Side-chain recognition between a nanobody and an Acidilobus endonuclease

Target, an endonuclease from Acidilobus: MGVSRFHARLQYIVASYLKEKGYSVDVERCVDGIHHADVYADNGKETVIVEVETGYVPPIFIERAEEYLWARTIVKTIKYACLASEFYIATPSYVKMAVPSILLEPTDSYDEVLNASRLVGLYFGERWAEETLKRVHECRLTGLMLVNISRRGVKVLKGRELEALTTFNV

Starting nanobody: QVQLVESGGGLVQAGGSLRLSCAASGSNLSLYYYGWYRQAPGKQRDFLAVIFPSGSTFYADSVKGRFTISRDNAKNTAYLQMNSLKVEDTAVYYCAAIGFTPNLERYWGQGTQVTVSS

Predicted starting complex, target first:
């Protein structure tokens, strides 16, 4: 499995939730010949990808942790969102997520997109900075899955509920 | 200290072409983005184009197909080729160099005037 025990536990809670909703579910599925989605679900009409976010930040970025996680959310969305009908980030219910507003609604502001690209480039390199500039308006975050680990439950936040979480601007 | 100097602006008739240059000095900027922006009187600065160290490019919709950004790392210089100019392209044009350093440094030129007459 190439992921931490904690990451794997979140994956299986999400997978169980989606199976109960009538999906056939794979974990760590190769979706484009290169990248492995944490959870891939298919019910014959729609496909779903869910990527787990534990909130881990490398120690060298700890003083800029919010900015790093913000940029990581963009990279995950660009990597996976267009490969399924819906794309979610799953995180423990106690982790505060700041959702990049550019993943929820298109923006007219090139400065906003360029600033997001620069931050992605700082943490994840030029390739992902370029992908952000070119593709961010095509790639949507459908929602968050808040995971209660002790009860093994999932709460889905979409639409207006996500708007309350867009607190970080670059 | 890094300095950026734009040149190549001037008066041109609608439908014409100009080529802007942005000469960098004080440091080797081969690992920086170069960007072009413009600002018309009384308006906010508009993004036009960016070129990555790799040579990959990205353009604002308003100039895509008419403007071409390029770079010559040996000369520490970026260029903006502007074709099919319109009166609405009249502005001061600014070059920017943008680093991937942790401090997110951005350097600006002083600008060069482009005036498009009908």
């Amino acid at each position: 499995m190439g992921v931490s025990r904690f990451h794997a536990r979140l994956q299986y809670i999400v997978a169980s939730y989606l199976k109960e909703k009538g999906y056939s579910v794979d974990v760590e599925r190769c979706v484009d010949g290169i990248h492995h989605a944490d959870v891939y679900a298919d019910n014959g009409k729609e496909t779903v990808i869910v990527e787990v976010e534990t909130g881990y930040v490398p120690p060298i970025f700890i003083e800029r942790a919010e900015e790093y996680l913000w940029a990581r959310t963009i990279v995950k969305t660009i990597k996976y969102a267009c490969l399924a009908s819906e794309f979610y980030i799953a995180t423990p219910s106690y982790v505060k997520m700041a959702v990049p507003s550019i993943l929820l609604e298109p923006t007219d502001s090139y400065d906003e997109v360029l600033n997001a690209s620069r931050l992605v480039g700082l943490y994840f390199g030029e390739r992902w900075a370029e992908e952000t500039l070119k593709r961010v308006h095509e790639c949507r975050l459908t929602g968050l899955m808040l995971v209660n680990i002790s009860r093994r439950g999932v709460k889905v936040l979409k639409g207006r509920e996500l708007e309350a979480l867009t607190t970080f601007n670059v | 200290q890094v300095q950026l100097v734009e040149s190549g602006g001037g008066l041109v008739q609608a439908g014409g072409s100009l080529r802007l240059s942005c000469a960098a000095s004080g440091s080797n900027l081969s690992l920086y983005y170069y960007g072009w922006y413009r600002q018309a009187p009384g308006k906010q600065r508009d993004f036009l184009a960016v070129i990555f160290p790799s040579g990959s490019t990205f353009y604002a919709d308003s100039v895509k197909g008419r403007f071409t950004i390029s770079r010559d790392n040996a000369k520490n210089t970026a260029y903006l080729q502007m074709n099919s100019l319109k009166v609405e392209d009249t502005a001061v044009y600014y070059c920017a160099a943008i680093g991937f350093t942790p401090n997110l440094e951005r350097y600006w030129g002083q600008g060069t005037q482009v005036t498009v007459s009908s």

The site is mostly helical. The nanobody's CDR2 lies against target Glu126, Ala129, Glu130, Leu133 and Lys134, and joins the framework in covering target Tyr110. CDR3 meets target Arg118, Leu119, Gly121 and the loop residue Arg64.

All structures here are computed rather than measured, and every statement about binding is a prediction drawn from a modeled interface. Numbering runs sequentially along each chain, without an antibody scheme. Each trial makes substitutions in the incumbent, the best nanobody so far, and is compared with it.

1. Tyr33Gln + Phe52Arg is predicted to weaken binding greatly. In the incumbent, Phe52 of CDR2 rests on target Glu126, Ala129, Glu130 and Leu133, while Tyr33 of CDR1 grazes target Ser117 and Ala129. The variant has no reliable pose. Despite its glutamates, this patch may prefer a nonpolar ring to a positive charge, though either substitution could be responsible.

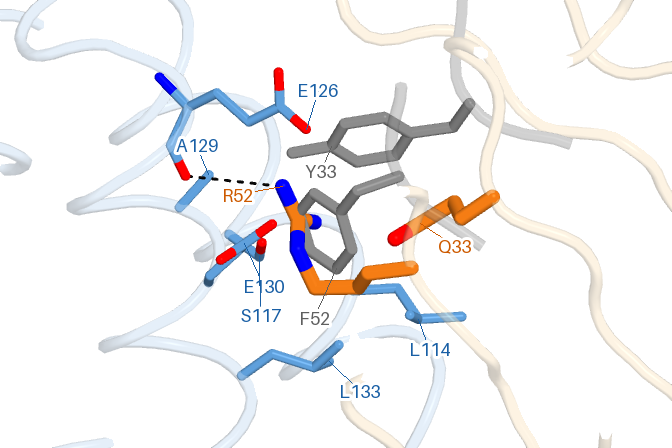
Phe52Arg and Tyr33Gln near target Ser117, Glu126 and Leu133, with old side chains gray, new ones orange and target residues blue. Throughout, dashed lines are the polar contacts of just the one model drawn; the text follows the consensus of the predictions, so the two can differ.

2. Pro102Ile + Leu104Met is predicted to be neutral and is not kept. In CDR3, Ile102 trades a backbone hydrogen bond to target Arg64 for packing against it. Met104 loses leucine's backbone bond to target Arg118 and its packing with Arg118 and Leu119, so those contacts may be dispensable or compensated.

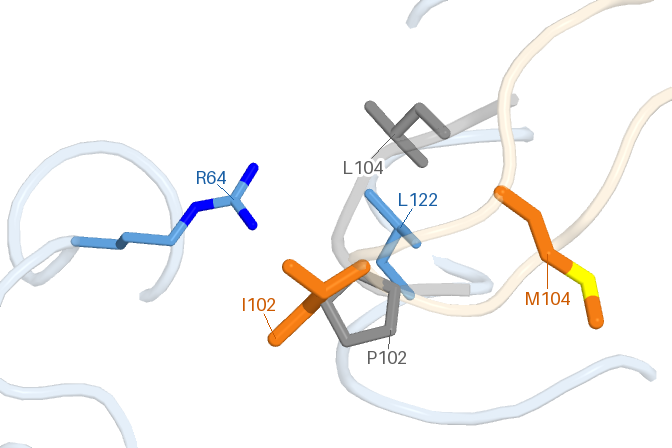
Pro102Ile and Leu104Met near target Arg64 and Leu122, with the old binder laid onto the new pose.

3. Phe52Tyr + Thr57Val comes out behind in the prediction. The pair adds a hydroxyl to the well-packed ring at 52 and removes one from Thr57, which only brushes target Lys134. The variant cannot be placed with confidence, so the cause stays open.

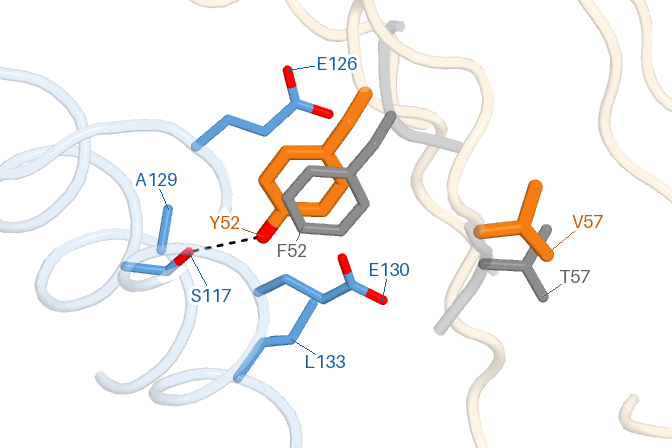
Phe52Tyr and Thr57Val with target Glu126, Ala129, Glu130 and Leu133.

4. Phe100Tyr + Arg106Tyr is predicted to be beneficial and becomes the incumbent. Either ring at 100 lies on target Gly121. Tyr106 packs against target Arg118, where Arg106 had brought two positive charges together, so relief of repulsion is a plausible contributor. Binder Thr101 also gains a backbone hydrogen bond to target Arg118, while binder Pro102 loses its bond to target Arg64.

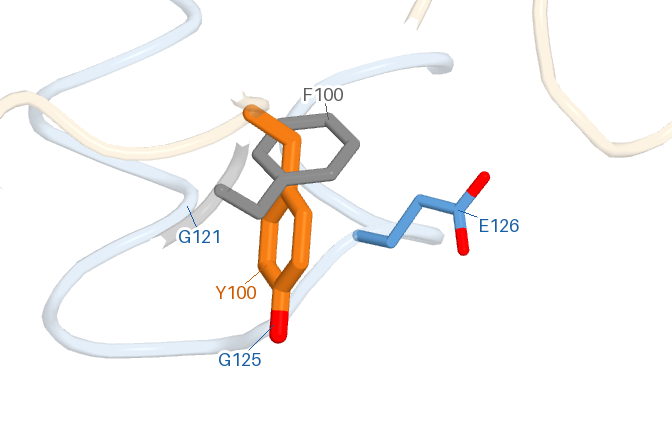
Phe100Tyr near target Gly121, Gly125 and Glu126, with the old binder laid onto the new pose.

5. Tyr33Arg + Ser56Gly is computed to be strongly unfavorable. In the incumbent, Tyr33 leans on target Leu114 and Ser56 hydrogen-bonds to target Glu130. No dependable pose emerges, but glycine lacks the serine hydroxyl, and arginine would put a charge beside a nonpolar side chain.

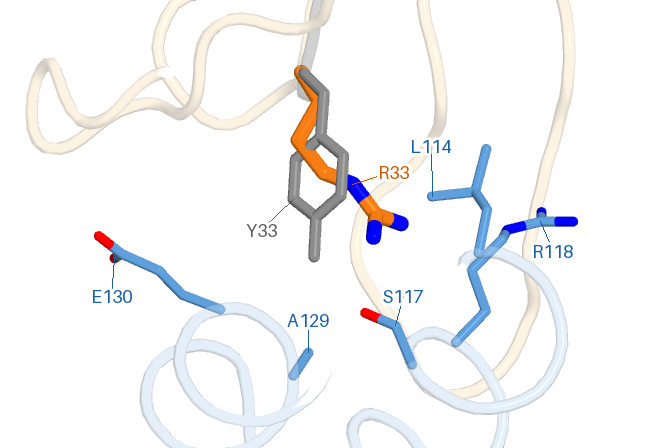
Tyr33Arg laid onto the earlier pose, near target Leu114, Ser117 and Arg118.

6. Ser54Gln + Phe58Ile falls far behind in the prediction. Within CDR2, Ser54 only skims target Glu126, whereas Phe58 spans target Tyr110 and Leu133. A smaller, branched isoleucine may fail to bridge them, although the variant's placement is too uncertain to show this.

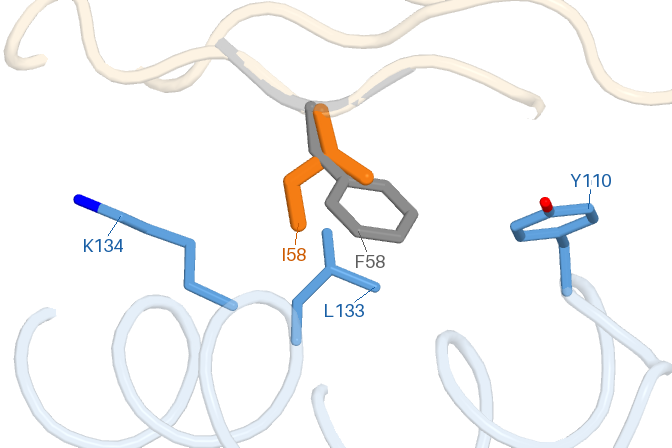
Phe58Ile laid onto the earlier pose, near target Tyr110, Leu133 and Lys134.

7. Ser56Arg + Pro102Tyr is predicted to be highly deleterious. It replaces the serine bonded to target Glu130 and the proline resting on target Leu119, and yields no credible pose. Arginine could in principle pair with the glutamate, but one or both larger side chains may fit poorly.

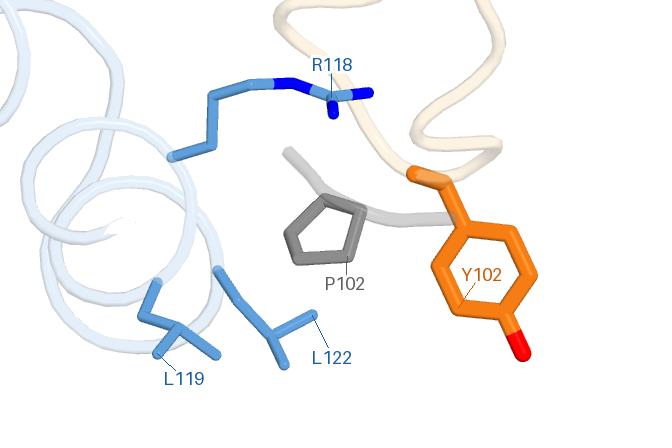
Pro102Tyr laid onto the earlier pose, near target Arg118, Leu119 and Leu122.

8. Tyr59Phe + Tyr100Asn + Thr101Tyr is predicted to weaken binding. Position 59 makes no lasting contact in either form. Asn100 gives up the ring's packing on target Gly121. Tyr101 loses threonine's backbone bond to target Arg118, yet hydrogen-bonds to target Glu67 and spreads over Arg64, Arg118, Leu119 and Leu122. The broader contact apparently does not repay the losses.

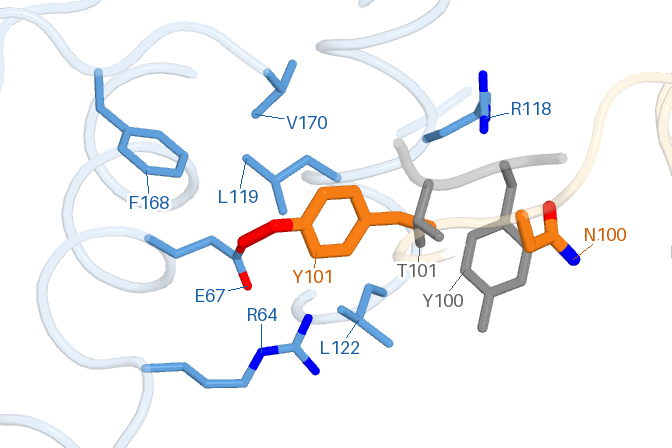
Thr101Tyr and Tyr100Asn near target Arg64, Glu67, Arg118 and Leu122, with the old binder laid onto the new pose.

9. Gly99Pro + Tyr106Arg comes out level in the prediction, and the incumbent stays. Pro99 preserves glycine's backbone bond to target Arg118. Arg106 forms a salt bridge with target Asp111 and a hydrogen bond to target Asn115, but again approaches the positive Arg118. Attraction and repulsion may roughly cancel.

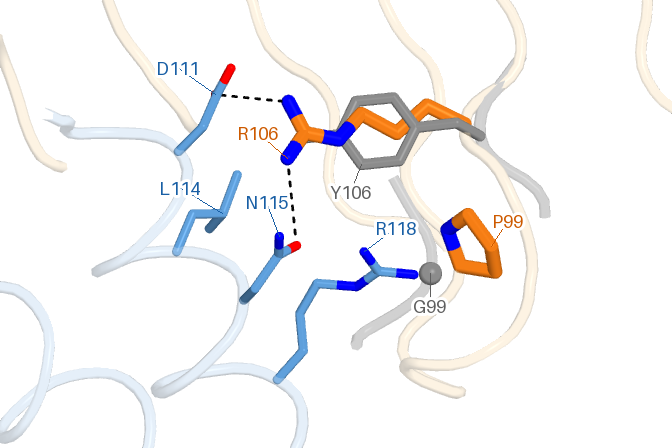
Tyr106Arg and Gly99Pro near target Asp111, Asn115 and Arg118, with the old binder laid onto the new pose.

10. Tyr33Thr + Gly99Trp + Tyr100Asn is computed to be very unfavorable. The rings touching target Leu114 and Gly121 are removed, and a bulky indole enters where the binder backbone bonds to target Arg118. Lost packing and crowding are both plausible, with no trustworthy pose to distinguish them.

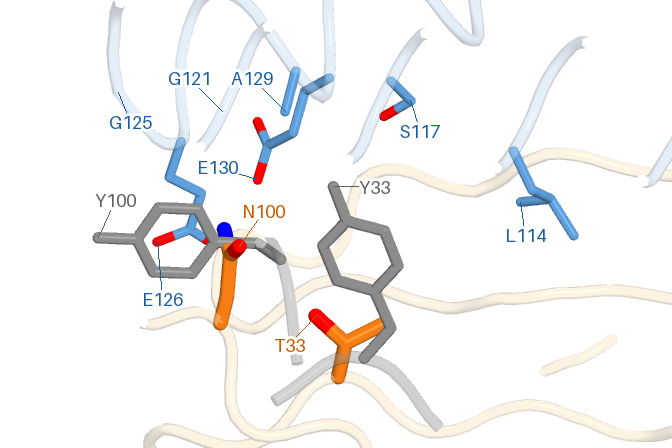
Tyr100Asn and Tyr33Thr with target Leu114, Ser117, Gly121 and Glu126.

11. Pro53Tyr + Ile98Tyr + Thr101Glu is predicted to weaken binding sharply. The original residues sit against target Glu126, Arg118 and Leu122, respectively. Each replacement is larger and may crowd an existing contact, but the variant finds no settled position and the blame cannot be divided.

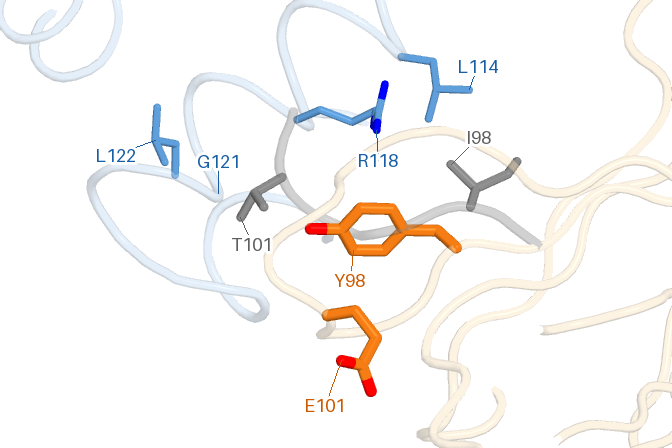
Thr101Glu and Ile98Tyr laid onto the earlier pose, near target Leu114, Arg118 and Leu122.

12. Thr101Asp is predicted to strengthen binding greatly and is carried forward. Aspartate keeps threonine's backbone bond to target Arg118 and its packing on target Leu122, while adding a salt bridge to target Arg64. Binder Tyr100 also gains packing with target Arg118 and Leu122 and a hydrogen bond to target Glu126. The short carboxylate seems to supply a complementary charge while letting the loop seat more closely.

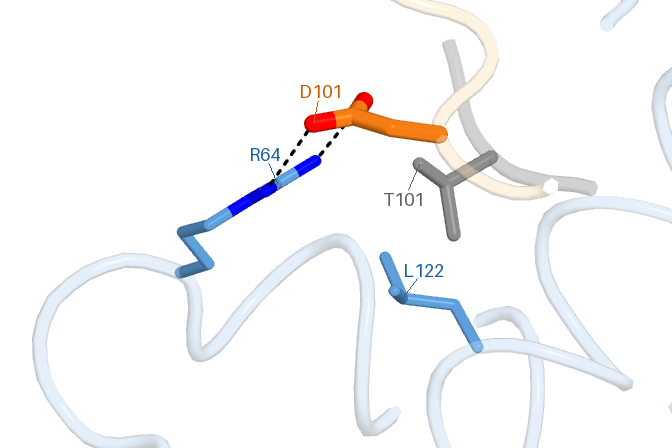
Thr101Asp near target Arg64 and Leu122, with the old binder laid onto the new pose.

13. Pro102Ile is predicted to be strongly deleterious. Proline lies against target Arg118 and Leu119, and without it no reliable pose is found. The same substitution belonged to a neutral pair in trial 2, so its cost appears to depend on context. Proline's rigidity may matter more now that neighboring Asp101 engages target Arg64.

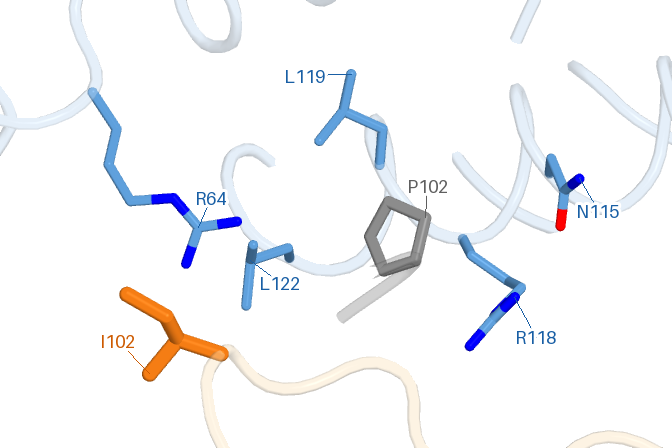
Pro102Ile laid onto the earlier pose, near target Arg64, Arg118 and Leu119.

14. Tyr33Leu + Gly99Pro + Asn103Ser comes out ahead in the prediction, and all three are kept. Tyr33 had packed against target Leu114 and Arg118 and bonded to Ser117, whereas Leu33 merely grazes Leu114. Ser103 loses asparagine's hydrogen bond to target Glu67, and binder Tyr100 loses its bond to target Glu126. The contacts do not explain the gain. Pro99, which retains the backbone bond to target Arg118, might stiffen CDR3 usefully, though its pairing in trial 9 was neutral.

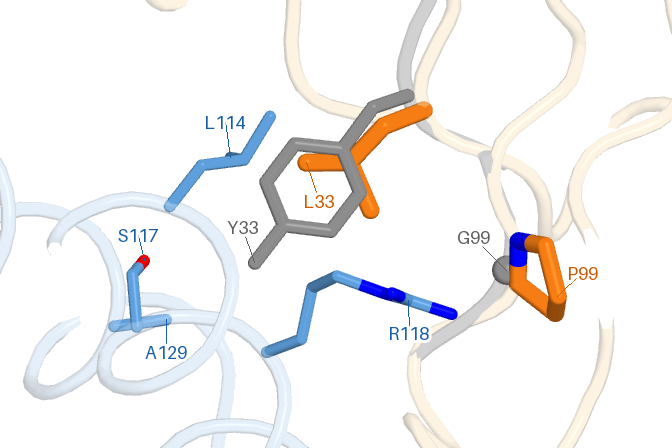
Tyr33Leu and Gly99Pro with target Leu114, Ser117 and Arg118.

15. Phe52Trp + Tyr100Leu is computed to be highly unfavorable. Trp52 loses phenylalanine's contact with target Glu130. Leu100 scarcely reaches target Arg118, where tyrosine covered Arg118, Gly121 and Leu122. Binder Tyr37 gains packing on target Asp111, but binder Phe58, Asp101 and Tyr106 all lose packing, suggesting a disturbance across both loops.

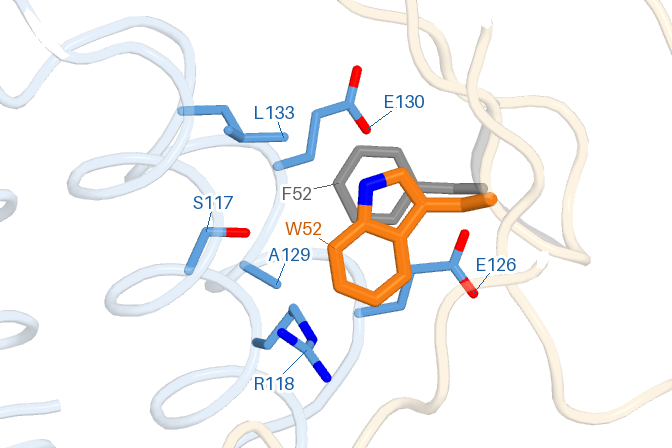
Phe52Trp with target Glu126, Ala129, Glu130 and Leu133.

16. Phe52Tyr + Pro102Gly comes out far behind in the prediction. Tyr52 adds hydrogen bonds to target Ser117 and the Ala129 backbone but loses contact with Glu130. Gly102 makes only glancing contacts where proline rested on target Leu119 and Val170. Lost packing, a looser loop or the cost of desolvating a hydroxyl may outweigh the new bonds.

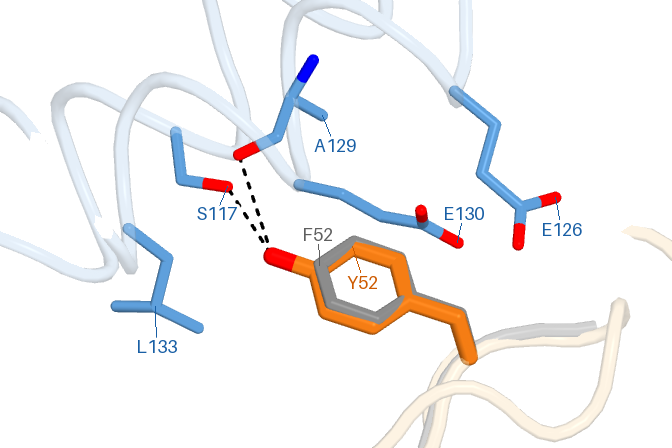
Phe52Tyr with target Ser117, Ala129, Glu130 and Leu133.

The best design is that of trial 14, carrying Tyr33Leu + Gly99Pro + Phe100Tyr + Thr101Asp + Asn103Ser + Arg106Tyr. It is predicted to bind far better than the starting nanobody, and its interface is modeled with confidence.

Final nanobody: QVQLVESGGGLVQAGGSLRLSCAASGSNLSLYLYGWYRQAPGKQRDFLAVIFPSGSTFYADSVKGRFTISRDNAKNTAYLQMNSLKVEDTAVYYCAAIPYDPSLEYYWGQGTQVTVSS

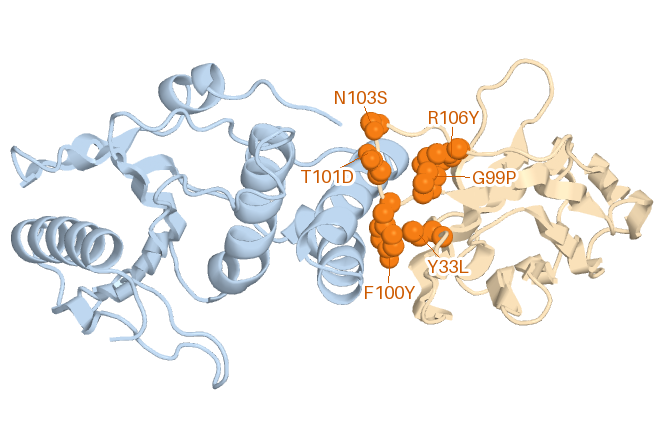
The final complex, with the target pale blue, the binder pale orange and side chains that differ from the start as orange spheres.

In the binder's CDR3, the predictions most clearly favor aspartate at 101, facing target Arg64, followed by proline at 102. Single substitutions support both. Combined substitutions suggest an aromatic ring at 100 over target Gly121 and Leu122, and tyrosine at 106 against target Arg118. That arginine is a hub, packing with binder Ile98 and bonding to the binder backbone at 99, 101 and 104.

Elsewhere, the favored binder keeps Phe52 and Phe58 around target Leu133, small hydrogen-bonding serines at 54 and 56 facing target Glu126 and Glu130, and leucine at 33. Its framework covers target Tyr110 with Phe47, Ala60 and Asp61, and reaches target Asp111 with Tyr37. The predictions disfavor variants that replace Phe52, Ser56 or Phe58, remove the ring at 100, or put glutamine, arginine or threonine at 33, although none of these changes is tested alone. Extra hydrogen bonds bring no assured predicted gain when established packing is lost along the way.